A methionine on the surface of a lipoyl-binding domain-containing protein lies among five side chains of a designed nanobody. That protein is the target here, and the nanobody is mutated step by step, each time from the best design so far, called the parent. All structures and effects come from computational prediction, and none is measured.

Target sequence: MAEEVHAEIVASVLEVLVKKGDAIAAGDTIVLLESMKMEIPVLAEVAGTIGDVSVSVGDVIQAGDLIAVIDD

Starting nanobody: QVQLQESGGGLVQPGGSLRLSCAASGFHDYGNTMYWVRQAPEKGLEWVSTIRDGGGPVYYKDSVKGRFTVSRDNAKNTLYLQMNSLKPEDAAQYYCAALDKTDDSATMYRGQGTQVTVSS

Computed backbone of the complex, before any changes:
Amino acid sequence: MAEEVHAEIVASVLEVLVKKGDAIAAGDTIVLLESMKMEIPVLAEVAGTIGDVSVSVGDVIQAGDLIAVIDD
Amino acid sequence: QVQLQESGGGLVQPGGSLRLSCAASGFHDYGNTMYWVRQAPEKGLEWVSTIRDGGGPVYYKDSVKGRFTVSRDNAKNTLYLQMNSLKPEDAAQYYCAALDKTDDSATMYRGQGTQVTVSS
């Protein structure tokens, strides 16, 4: 079962901390975003393996955009 | 009009405690994700904590885990940050931020902040 991680807000991507194939635990940071000058991490809410990363450093993303997929 | 108003800051000695409040008003939906962030002098806005929508999981910056606790009072539309075992590096202006979602948009709002000073 795959879990999709979506952006909640308009933001730019400051860092991508995972790559396809990485093991991840709940609470781990997937990306670091910037919105309103605040640095906001996007955290995994389930454990699994990163199956896809859909964003890159410097991207501007919109609410609802796919960030990553976590496979179990 | 959407507003967030922080309060409860002050001067405390190292090891002390403070409880911050963030009162929300004017929101379309109060149940969305909220954050605590902070800014020390000459630094950027640093993430402290996230509380997910619906009173869901709370996540903390590693350096505050075990010392800070976030809670939400839905009857008052107020977010709290209980800060224990305060350290000099916790001194900062603390802001809450919150999403207000409509049918087809999500907007982030941030309050004006409340100052926390930690000194002996």

Numbering is sequential along each chain, not by an antibody scheme. The methionine, target M38, is surrounded by binder V37, L45, A97, M108 and R110. Binder Y35, W47 and Y59 cover a target strand bearing I40, P41 and L43. Binder R52 forms salt bridges with target E8 and E45, and binder K101 also pairs with E8.

The first step tries Y35->R/R52->K/P57->L on the target: probable severe impairment. No reliable binding pose emerges. In the parent, Y35 of CDR1 lies against target I40, R52 of CDR2 spans the two glutamates, and P57 grazes target E45. A charge beside isoleucine plausibly costs hydrophobic packing, though the three effects cannot be separated.

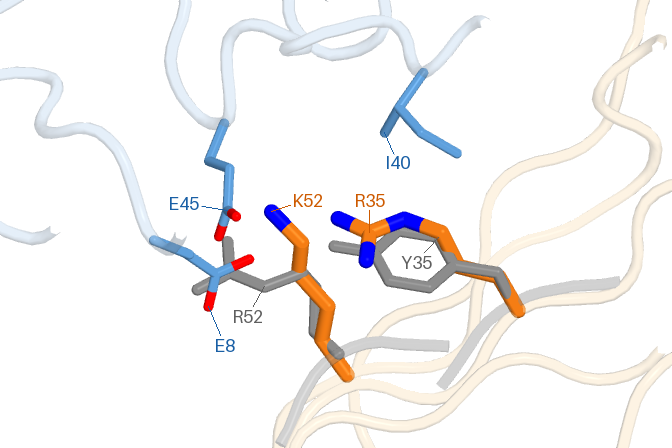
R52->K and Y35->R are overlaid on the parent's pose near target E8, I40 and E45, with old side chains gray, new ones orange and target residues blue. Dashes in these pictures mark polar contacts in a single prediction; the discussion ignores those that don't recur across predictions.

In silico, the H28->L/R52->K/K101->V variant's affinity declines sharply relative to the parent. Lysine 52 keeps both salt bridges but stops packing against target E45, and valine 101 cannot pair with target E8. Position 28 has no lasting contact either way. Elsewhere, some packing against target I9, K37 and M38 disappears.

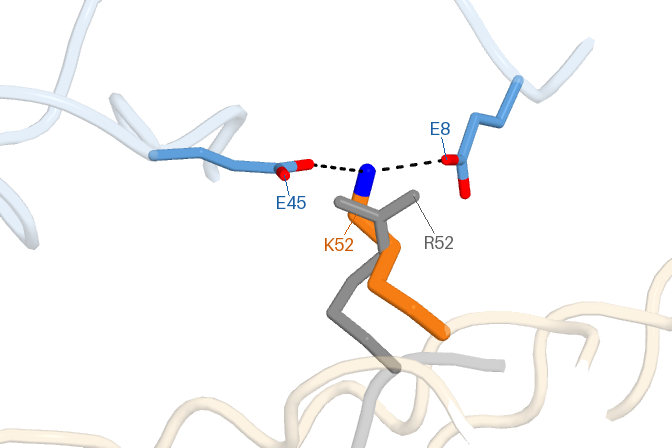
R52->K is shown with target E8 and E45.

The thing to know about R52->H/A97->D/Y109->D is that it is predicted to weaken the interaction greatly. The complex cannot be placed with confidence. Histidine is probably too short and too weakly charged to replace arginine, while aspartate 97 brings a charge to where alanine touches target M38. The parent's Y109 only brushes target M36.

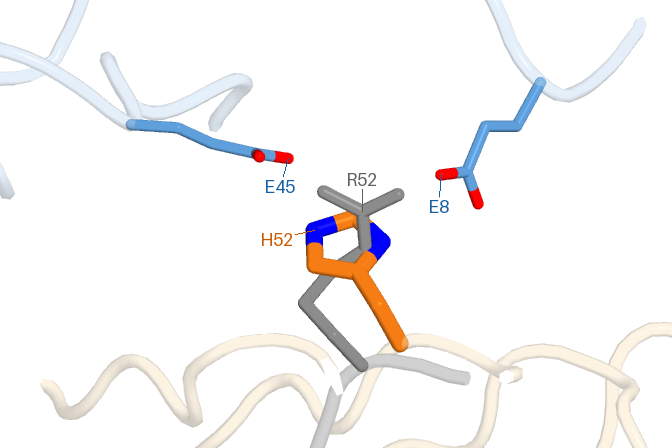
R52->H appears beside target E8 and E45.

Predicted affinity after N32->P/M108->L/Y109->F: improved. This variant becomes the parent. In CDR3, leucine 108 retains methionine's contacts with target I9, M36 and M38, and phenylalanine 109 still skims M36. Position 32 stays off the target, although neighboring T33 loses its hydrogen bond to target E8. The contacts do not explain the gain; the lower flexibility of proline and leucine may contribute.

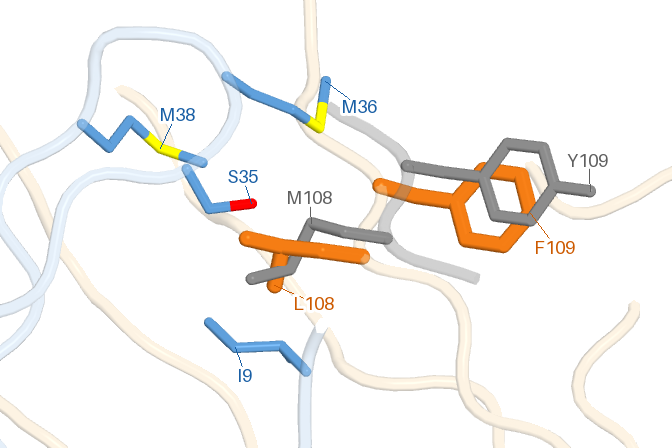
M108->L and Y109->F are drawn with target I9, S35, M36 and M38.

The binder bearing R52->K/K101->I/A106->S is predicted to underperform the parent. Serine 106 in CDR3 turns a glancing contact with target E8 into a hydrogen bond to its backbone. That gain apparently fails to offset the loss of K101's salt bridge to E8 and of arginine's packing against target E45.

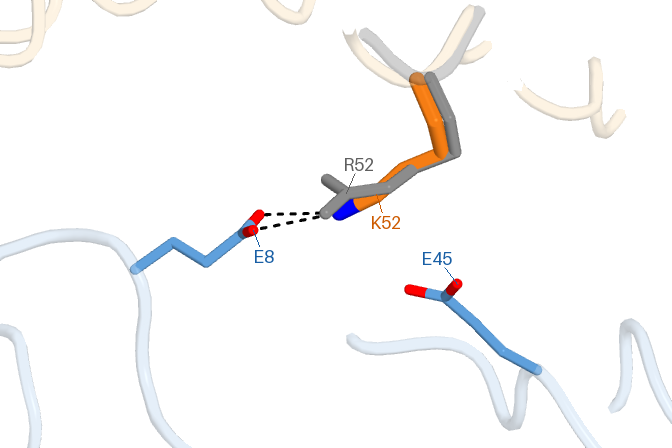
Target E8 and E45 accompany R52->K.

K101->N/A106->M/L108->M brings a probable large impairment. Methionine 106 gains a main-chain hydrogen bond with target V10 and rests against target A63, but asparagine 101 gives up the E8 salt bridge. Position 108 leaves target M36, binder R110 releases M36 and M38, and binder L45 loses a backbone hydrogen bond with target E39. The local gain seems to be outweighed by loosening across the interface.

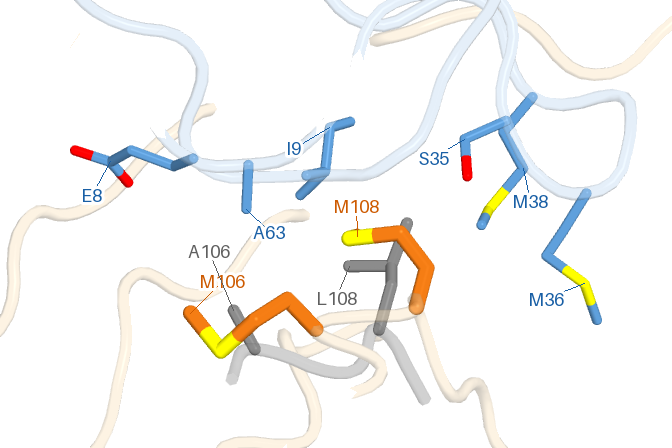
L108->M and A106->M are shown with target E8, I9, S35, M36, M38 and A63.

The computed affinity of R52->K/V58->T/K101->R declines relative to the parent. All the salt bridges survive, and position 58 makes no stable contact before or after. Missing are the packing of residue 52 against target E45 and the backbone bond between binder L45 and target E39. Conserving charge alone thus appears insufficient.

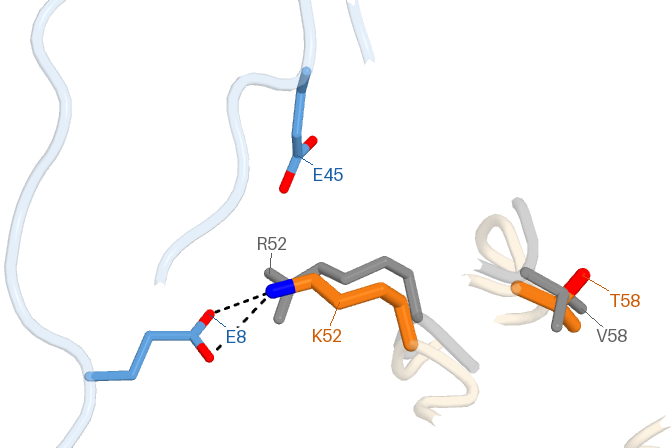
R52->K and V58->T appear with target E8 and E45.

Y35->F/R52->I/L108->A is expected to weaken the interaction severely. No dependable pose is found. Isoleucine cannot pair with the target's glutamates, and alanine probably leaves a gap where leucine meets target I9, M36 and M38. Phenylalanine keeps the ring that covers target I40 in the parent, so the value of the hydroxyl remains unknown.

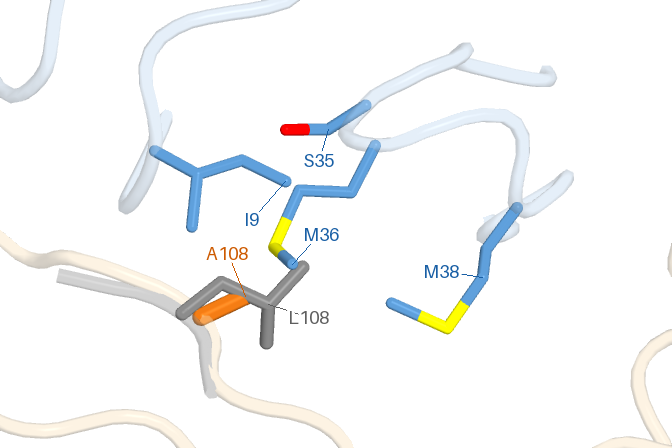
L108->A is overlaid on the parent's pose near target I9, S35, M36 and M38.

Modelled affinity after R52->K/A106->S/F109->Y: reduced. Serine again bonds to the backbone of target E8, while tyrosine 109 loses a faint contact with target M36. Lysine again keeps the salt bridges without packing against target E45. Because K101 is untouched here, the result adds to the suspicion that arginine's broad, flat guanidinium group matters at 52.

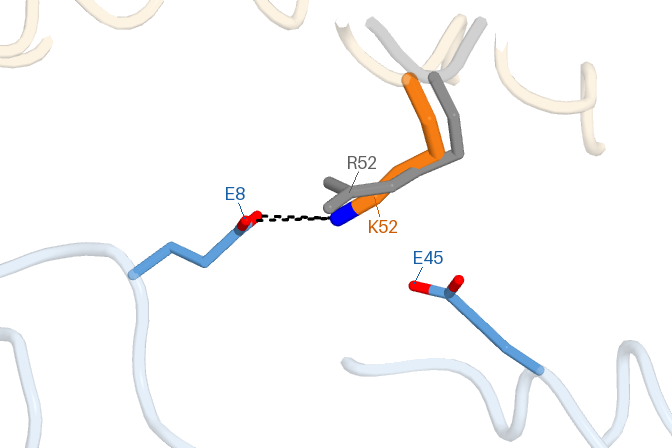
R52->K is drawn beside target E8 and E45.

The binder bearing G31->D/K101->R/L108->T falls far below the parent in the prediction. Its placement is uncertain, so only the old contacts offer clues. Threonine is probably too small and polar for leucine's place against target I9, M36 and M38. Arginine preserves the charge that pairs with target E8, and G31 has no steady contact to lose, though replacing glycine may alter CDR1.

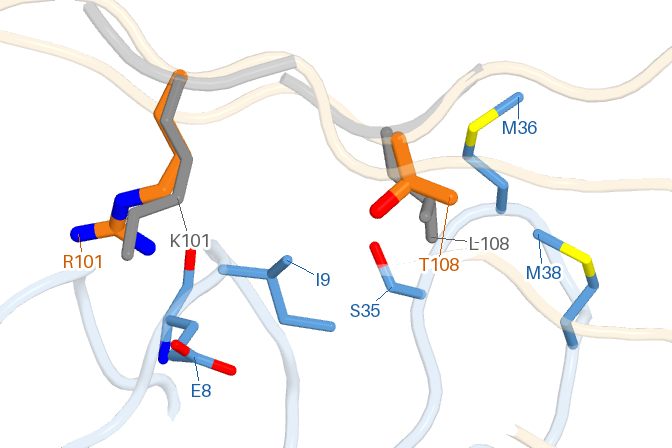
L108->T and K101->R are overlaid on the parent's pose with target E8, I9, S35, M36 and M38.

Y59->M/A97->I/A106->P on the target: probable heavy impairment. No convincing complex forms. The mutations remove the ring lying on target G27 and L43, add bulk beside target M38, and constrain CDR3 near target E8. Any of these could spoil the fit.

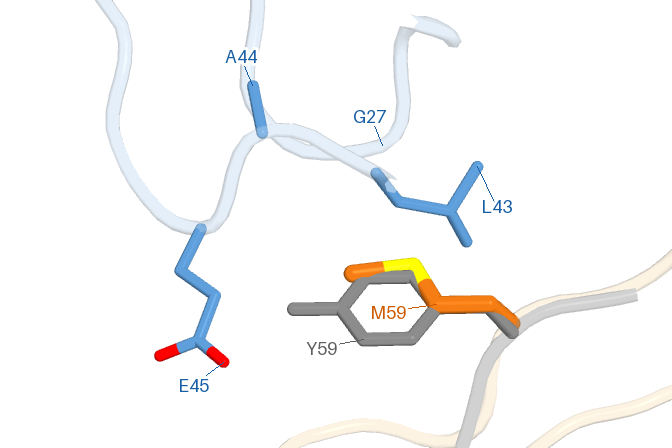
Y59->M is shown with target G27, L43, A44 and E45.

In silico, the affinity of L99->I/K101->R/L108->I drops steeply. Isoleucine 99 still meets target E8 and I9, but isoleucine 108 loses I9, and arginine 101 no longer holds E8. Binder L45 also parts from target K37 and E39. Although each mutation looks conservative, branching closer to the backbone may fit this surface poorly.

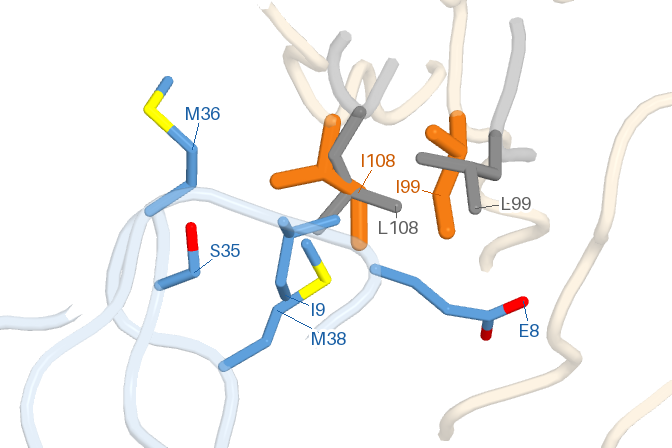
L108->I and L99->I appear with target E8, I9, S35, M36 and M38.

The prediction for Y35->H/R52->L/A97->L is a much weaker interaction. The binder finds no trustworthy orientation. Leucine 52 offers no charge to target E8 and E45, histidine is a more polar partner for target I40, and leucine 97 may crowd target M38 where alanine fits.

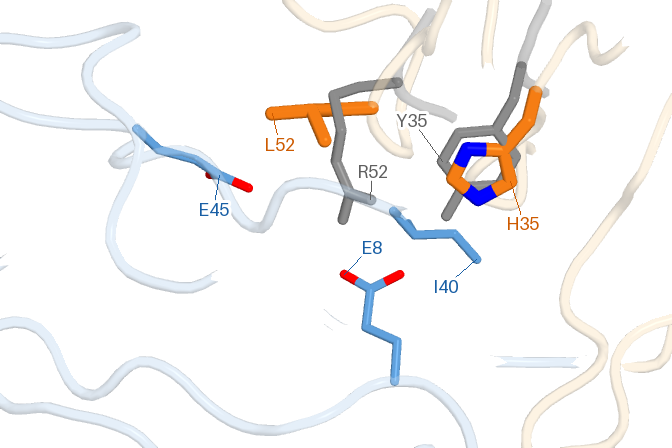
R52->L and Y35->H are drawn with target E8, I40 and E45.

Computed affinity after D29->S/D103->E/A106->S: improved. All three mutations pass into the new parent. Positions 29 and 103 have no persistent target contact in either form, while serine 106 bonds to the backbone of target E8, this time with R52 and K101 intact. That bond is a plausible source of the gain, though it is not tested alone.

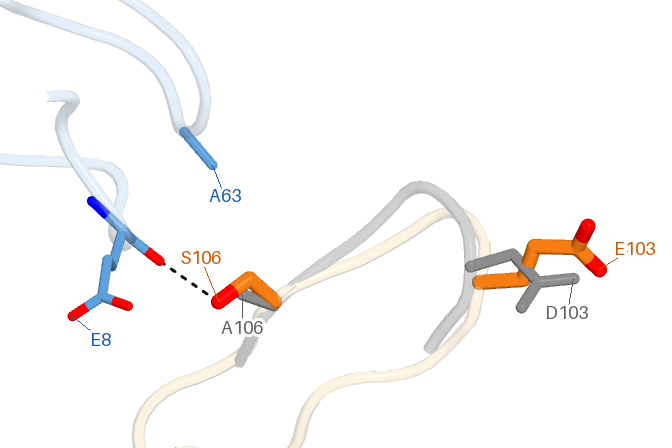
A106->S and D103->E are shown with target E8 and A63.

The binder bearing Y30->D/R52->K/S106->T is predicted to underperform the parent by a wide margin. Threonine loses serine's hydrogen bond and merely brushes target E8 and I9, perhaps because its methyl group misdirects the hydroxyl. Lysine once more forfeits packing against target E45. Position 30 remains without a regular partner on the target.

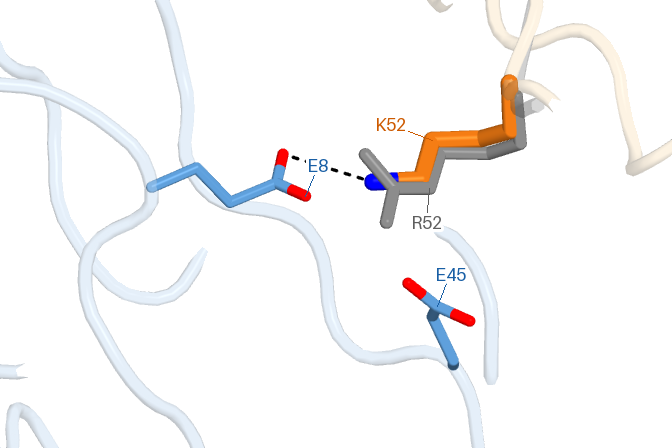
R52->K appears alongside target E8 and E45.

G31->N/S106->N/T107->N on the target: probable improvement. The mutations are kept. Asparagine 106 preserves the bond to the backbone of target E8 and adds packing against E8 and target A63, while binder L108 gains contact with target S35. Positions 31 and 107 form no steady contacts, so the longer reach of the amide at 106 is the likeliest explanation, although indirect effects are possible.

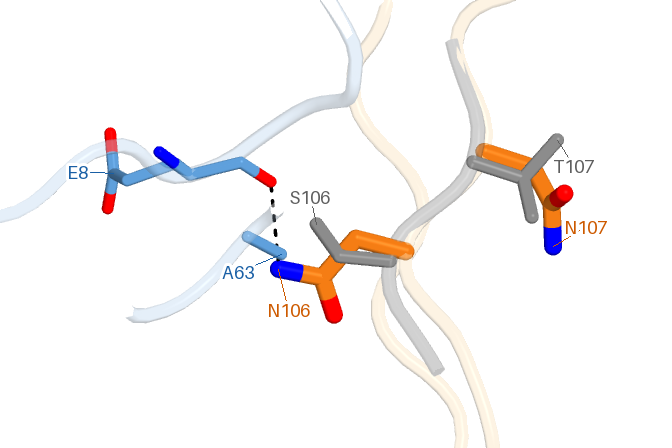
S106->N and T107->N are drawn with target E8 and A63.

This last variant is the best overall, with a confidently modelled interface and a predicted interaction far better than the starting one. It carries D29->S/G31->N/N32->P/D103->E/A106->N/T107->N/M108->L/Y109->F.

Final nanobody: QVQLQESGGGLVQPGGSLRLSCAASGFHSYNPTMYWVRQAPEKGLEWVSTIRDGGGPVYYKDSVKGRFTVSRDNAKNTLYLQMNSLKPEDAAQYYCAALDKTEDSNNLFRGQGTQVTVSS

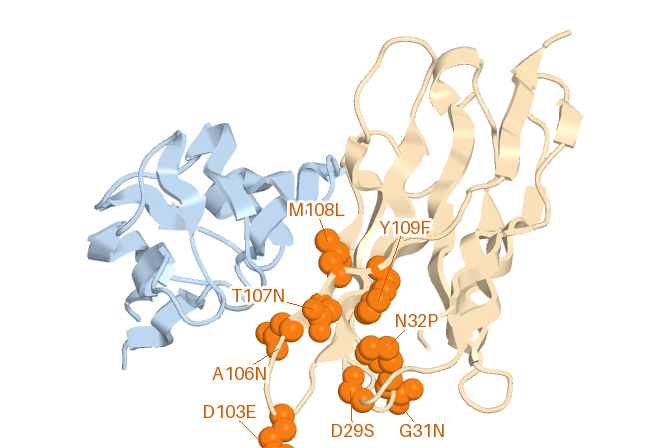
The final complex shows the target in pale blue and the binder in pale orange, with side chains that differ from the start as orange spheres.

The predictions favor a binder that meets target E8 and E45 with both charge and shape: arginine at 52, lysine at 101, and at 106 a polar side chain that reaches the E8 backbone, preferably asparagine. On the hydrophobic surface, they favor leucines at 99 and 108 against target I9, and a small alanine at 97 beside target M38, which binder V37, L45, L108 and R110 also enclose. Aromatic binder residues Y35, W47 and Y59 cover the adjoining strand.

Because the mutations come in groups, the cautions are inferences. The predictions disfavor replacing R52, even with lysine, as well as replacing K101, exchanging the tyrosines at 35 and 59, adding bulk or charge at 97, and placing small or beta-branched side chains at 108.